The target is a DUF6966 domain-containing protein from Actinomycetes, and the sequence here may be just one domain of it. Its site combines helices and loops, with hydrophobic side chains lying among polar and charged ones.

Target sequence: MVTWRFGLRRTEREANKRSGRLLANVERTCTVLGQVGEDHWGQWMATVLNELAAHDAHGLDRLLSAYGGMGSFNDLVITPLNGHTVSAGDVDRVNRELSRLRSEMYDDAAALRHTTPGTELPHSE

The starting design is a 66-residue minibinder: DTLTVSEYLELFSKMSFEEQQEAIQKYKDRYEAAKAEGAEEAPAYREEFKDAGRVYLVLKRVRAAQ

All the structures and changes in binding below are computed, not measured. In the starting model, binder T4 and S6 hydrogen-bond to target D92, and V5 rests against target V77, V91 and N95. On binder helix 3, R54 hydrogen-bonds to target N74, L57 meets M70, V58 and V62 lie against the loop around L81, and R61 hydrogen-bonds to N82. Mutations are always in the binder, and each candidate is built on, and compared with, the best design so far.

The first candidate combines L57I, L59V and R61A, and predicted affinity falls sharply. Position 57 trades target M70 for D75 and V77, V59 loses a faint contact with L81, and A61 touches N82 but cannot hydrogen-bond to it. The binder also settles differently, bringing its Y27 to target M70 and D75 while R54 lets go of N74 and D75. No single mutation can be blamed.

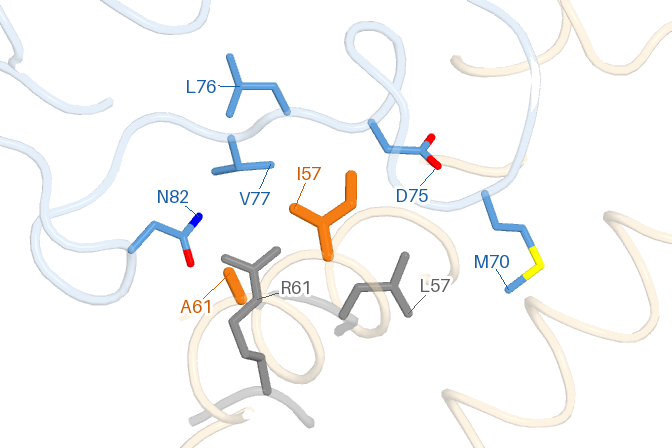
L57I and R61A near target M70, D75, V77 and N82, with old side chains gray, new ones orange and target residues blue. Throughout, dashed lines are the polar contacts of just the one model drawn; the discussion ignores those that don't recur across predictions.

Once S6G is made, the binder is predicted to hold the target more loosely. Glycine keeps the backbone hydrogen bond to target D92 but lacks serine's hydroxyl, which made its own. Losing that bond is a likely cause, though glycine's flexibility could also unsettle the start of helix 1.

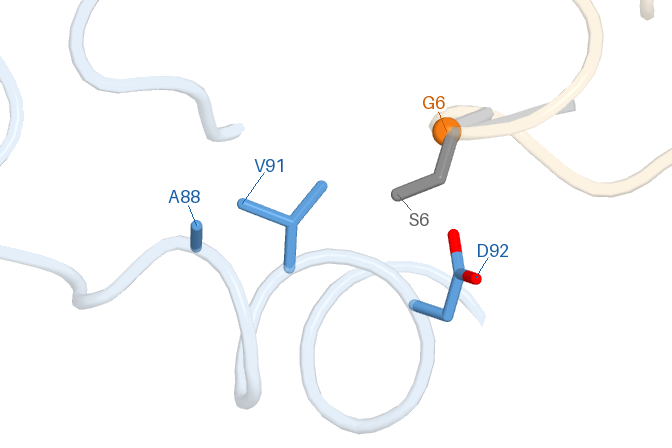
S6G beside target A88, V91 and D92.

For the candidate with S6T, L57A and V58S, computed affinity drops. Threonine preserves serine's bonding to target D92 and adds contact with V91. On helix 3, A57 leaves target M70 for D75, and S58 swaps valine's contacts along V77, T79, L81 and N82 for a hydrogen bond to N82. I suspect the lost hydrophobic contact, but the mutations are not tested separately.

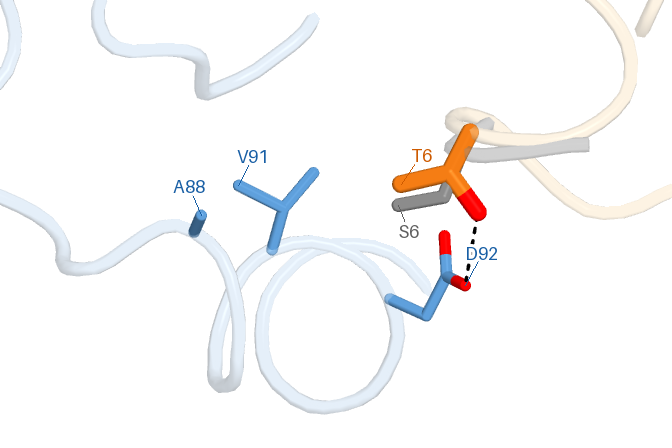
S6T beside target A88, V91 and D92.

The candidate carrying R54I, V58L and L59F is predicted to be a much worse binder. I54 touches only target V77, giving up N74 and D75, L58 keeps only L81, and F59 has no lasting contact. The binder again moves to put its Y27 against target M70 and D75, a new contact that evidently does not make up for the losses.

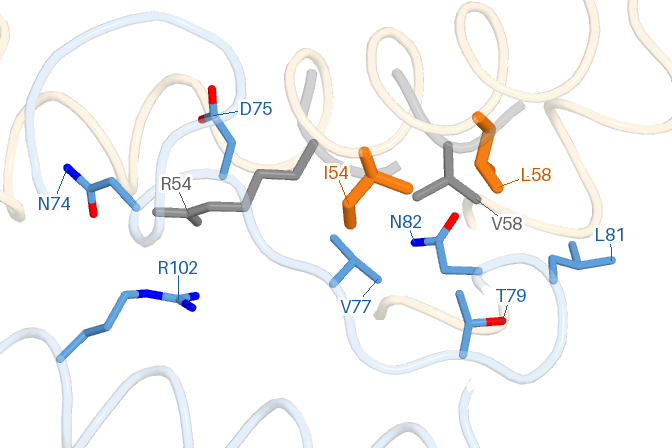
R54I and V58L among target N74, D75, V77, T79, L81, N82 and R102.

With R61K, predicted binding holds about steady. Arginine hydrogen-bonds to target N82, whereas lysine only grazes it, so that bond seems dispensable. The starting design remains the best so far.

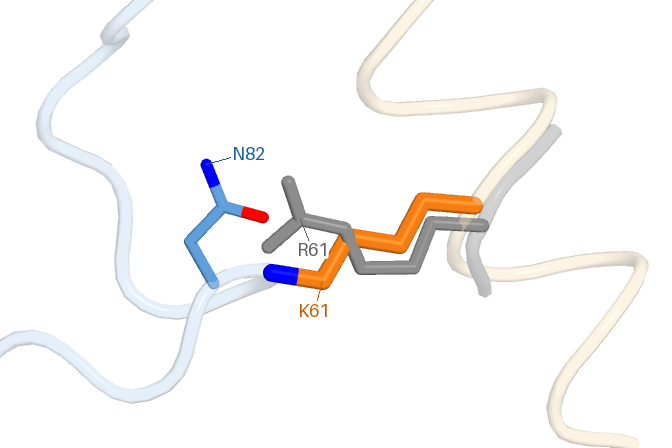
R61K next to target N82.

If you make S6F, K50R and L57M, modelled binding goes down. F6 keeps only the backbone bond to target D92, R50 loses lysine's faint contact with N74, and M57 comes away from M70. The missing hydroxyl echoes S6G, although the other mutations may contribute.

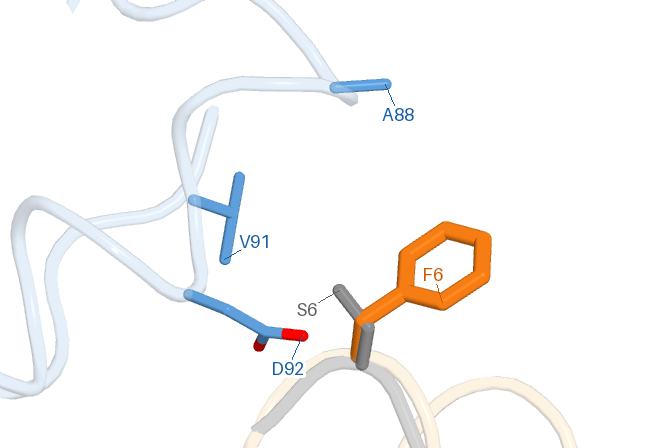
S6F beside target A88, V91 and D92.

R54K comes next, and predicted affinity is essentially unchanged. Lysine gives up arginine's hydrogen bonds to target N74 and its contact with V77, but stays against D75 and close to the like-charged R102. So the N74 bonds appear optional, at least while a long, positive side chain lies by the acidic D75.

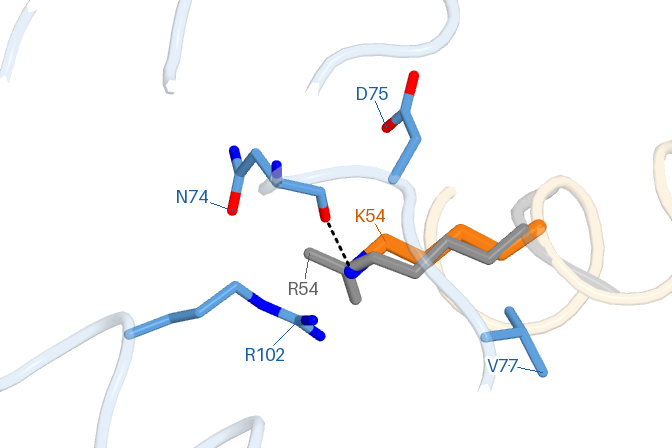
R54K among target N74, D75, V77 and R102.

Once R54L is introduced, the model has the binder gripping far more loosely. Leucine keeps none of arginine's contacts with target N74, D75 and V77. The binder repositions, with its Y27 and K28 reaching target M70 and its V58 leaving N82. Set beside R54K, this suggests that position 54 needs reach and positive charge to hold helix 3 in place.

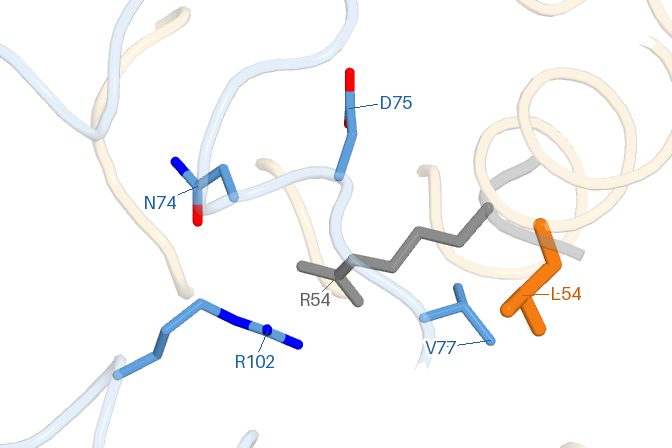
R54L with target N74, D75, V77 and R102.

For S6E, V55F and V62W together, predicted affinity falls steeply. The binder cannot be placed reliably, so the new contacts are unknown. Plausibly, glutamate is repelled by target D92, where serine hydrogen-bonded, or the aromatic rings are too bulky for the valines' places by V77 and L81.

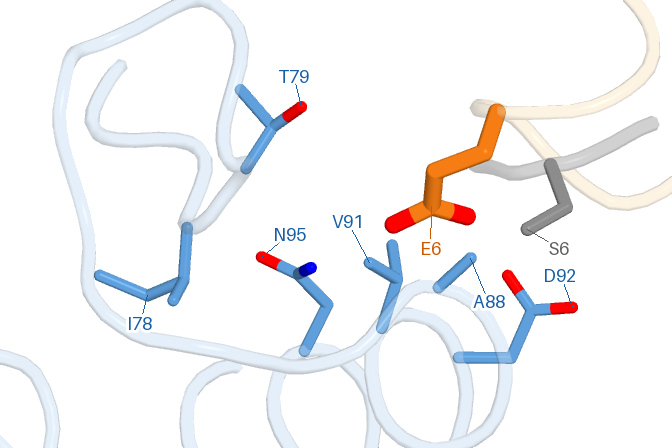
S6E, overlaid on the earlier design's pose, near target T79, V91, D92 and N95.

The candidate with L9M, K50V and R61H is predicted to bind about as well as the best design so far. M9 settles against target L81, which leucine only brushed, and V50 loses a marginal contact with N74. H61 just grazes target N82, and binder V58 slips away from it too. Unless gains and losses cancel, N82 again looks undemanding.

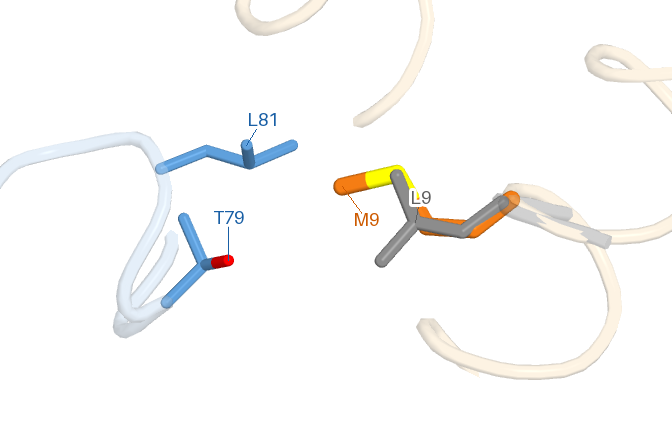
L9M near target T79 and L81.

With Y8L, predicted binding improves. Neither tyrosine nor leucine at this helix 1 position keeps contact with the target. Elsewhere, binder E47 gains a hydrogen bond to target S99, while V5 loses contact with V91. The effect is presumably indirect, perhaps through how the binder's helices fit together. This candidate becomes the best design so far, and Y8L is carried forward.

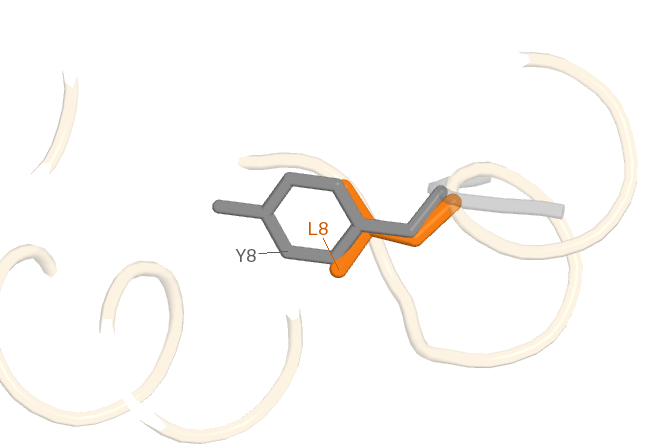
Y8L, with no target residue close enough to draw.

If you add L9M, R54P and L59Y, modelled binding goes down heavily, and no dependable arrangement of the complex emerges. L9 and L59 only skimmed the target around L81, and L9M was tolerated in an earlier combination. Proline is the natural suspect, since it removes the arginine beside target D75 and tends to break helices, but it is not tested alone.

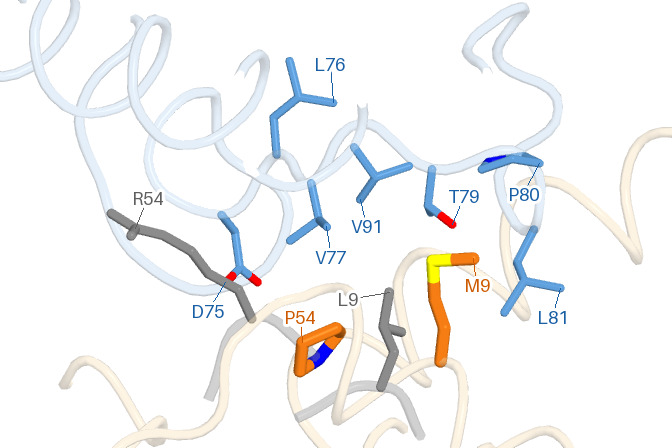
R54P and L9M with target D75, V77, T79 and L81.

The mutation Q20I leaves predicted affinity about where it was. This helix 2 position makes no persistent target contact with either side chain, which fits the lack of effect.

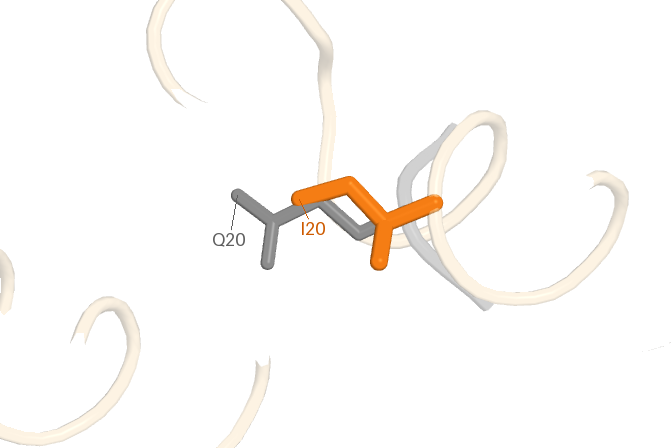
Q20I, with no target residue within drawing range.

Once S6A, F17Y and A23P go in, the binder is expected to bind far more weakly, and its placement becomes uncertain. Alanine removes the hydroxyl that bonds to target D92. F17 and A23 were not in regular contact with the target, but a proline in helix 2 could damage the fold itself.

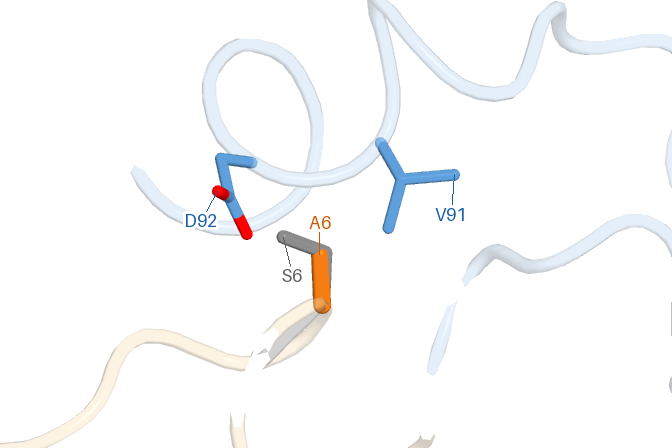
S6A beside target V91 and D92.

For E7Q, E47Q and L59M together, computed affinity rises. Position 7 stays off the target, Q47 hydrogen-bonds to target S99 as glutamate did, and M59 skims L81 as leucine did. The contacts therefore don't explain the gain. Removing two negative charges might help near acidic target residues such as D92, but that is a guess. All three mutations are kept in the new best design so far.

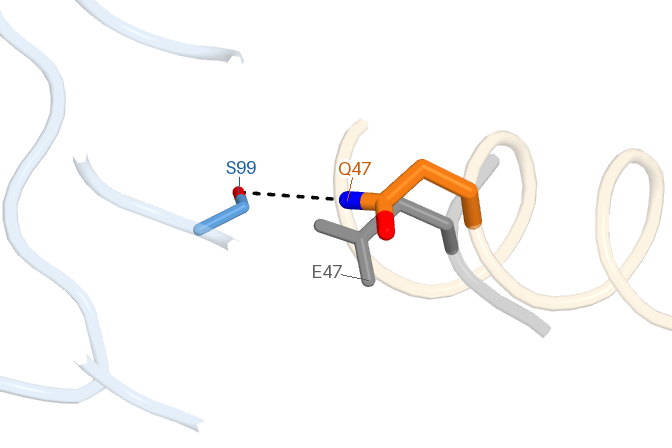
E47Q next to target S99.

The candidate with T4I, Q47K and L57M is predicted to be a far weaker binder. I4 still touches target D92 but has no hydroxyl to bond with it, and binder V5 loses its backbone bond there too. K47 drops the hydrogen bond to target S99, and M57 keeps M70 but loses D75. Binder V62 gains contact with target L81, apparently too little to offset these polar losses.

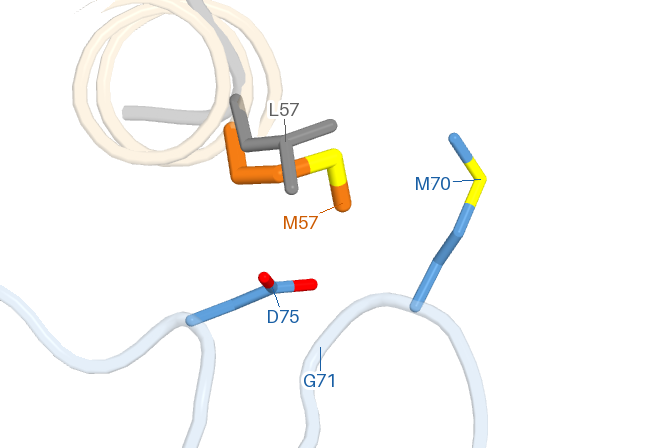
L57M near target M70, G71 and D75.

With M59I, predicted binding stays about level. Methionine's slight contact with target L81 disappears, so it probably contributes little. The best design so far keeps M59.

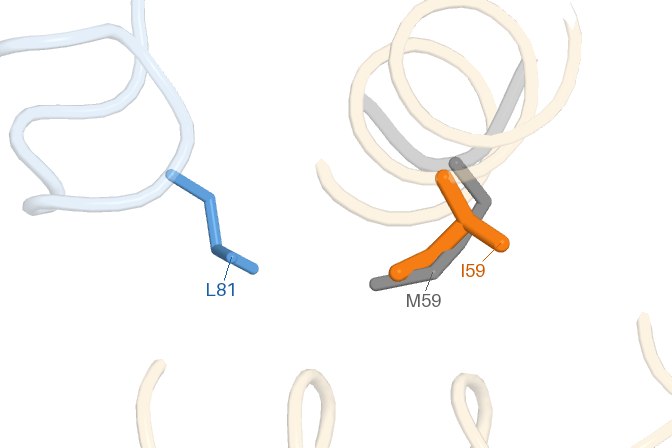
M59I near target L81.

If you make S16T, E48A and A52S, modelled binding drops a long way, and the complex has no trustworthy arrangement. None of the original residues, S16 in a loop or E48 and A52 in helix 3, has a stable target contact. The interface offers no explanation, though a disturbed binder fold is possible.

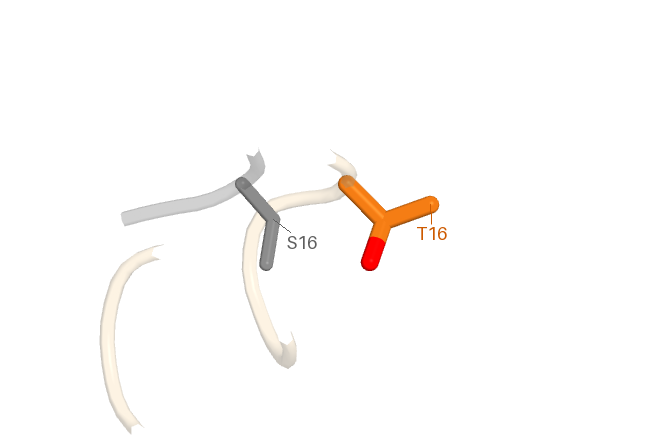
S16T, overlaid on the earlier design's pose, with no target residue near enough to show.

The mutation V55E lowers predicted affinity sharply, leaving the binder without a reliable position. Valine only brushes target V77, so that contact seems too small to account for the drop. Position 55 may instead need a compact hydrophobic residue to seat helix 3, which would also fit the earlier candidate containing V55F.

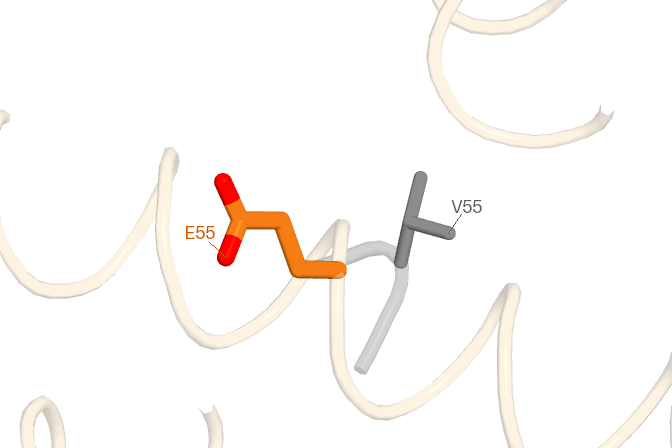
V55E, with no target residue close enough to appear.

The best design overall carries E7Q, Y8L, E47Q and L59M. Its interface is modelled with confidence, and it is predicted to bind far better than the starting design.

Final sequence: DTLTVSQLLELFSKMSFEEQQEAIQKYKDRYEAAKAEGAEEAPAYRQEFKDAGRVYLVMKRVRAAQ

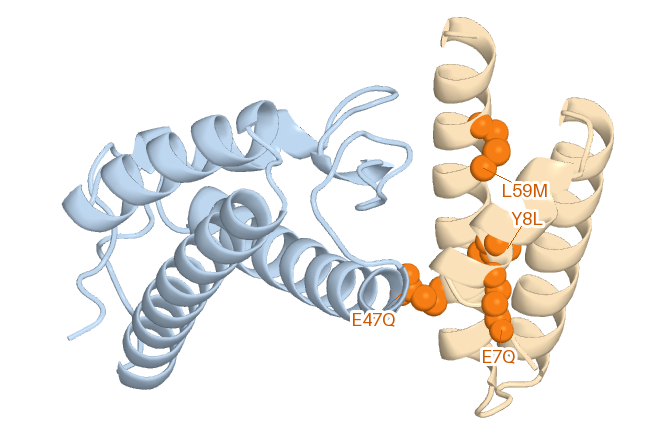
The final complex, with the target pale blue, the binder pale orange and side chains that differ from the start as orange spheres.

So what does this target want? The predictions favor an anchor on target D92, made from the hydroxyls of binder T4 and S6 and the backbone of V5 and S6. Serine at 6 has the most direct support, while the case for T4 comes from a combined change. On helix 3 they favor a long, positive side chain at 54 beside target D75, either arginine or lysine, and a compact hydrophobic valine at 55.

The favored design also keeps L57 against target M70 and D75, V58 against V77, and Q47 hydrogen-bonded to S99, though these positions are only ever changed in combination. Leucine at 8 is preferred to tyrosine despite making no direct contact. Positions 20, 59 and 61 tolerate the single substitutions tried.

The predictions argue against glycine at 6, leucine at 54 and glutamate at 55. More tentatively, they also discourage prolines in the helices and bulky aromatics in place of the helix 3 valines.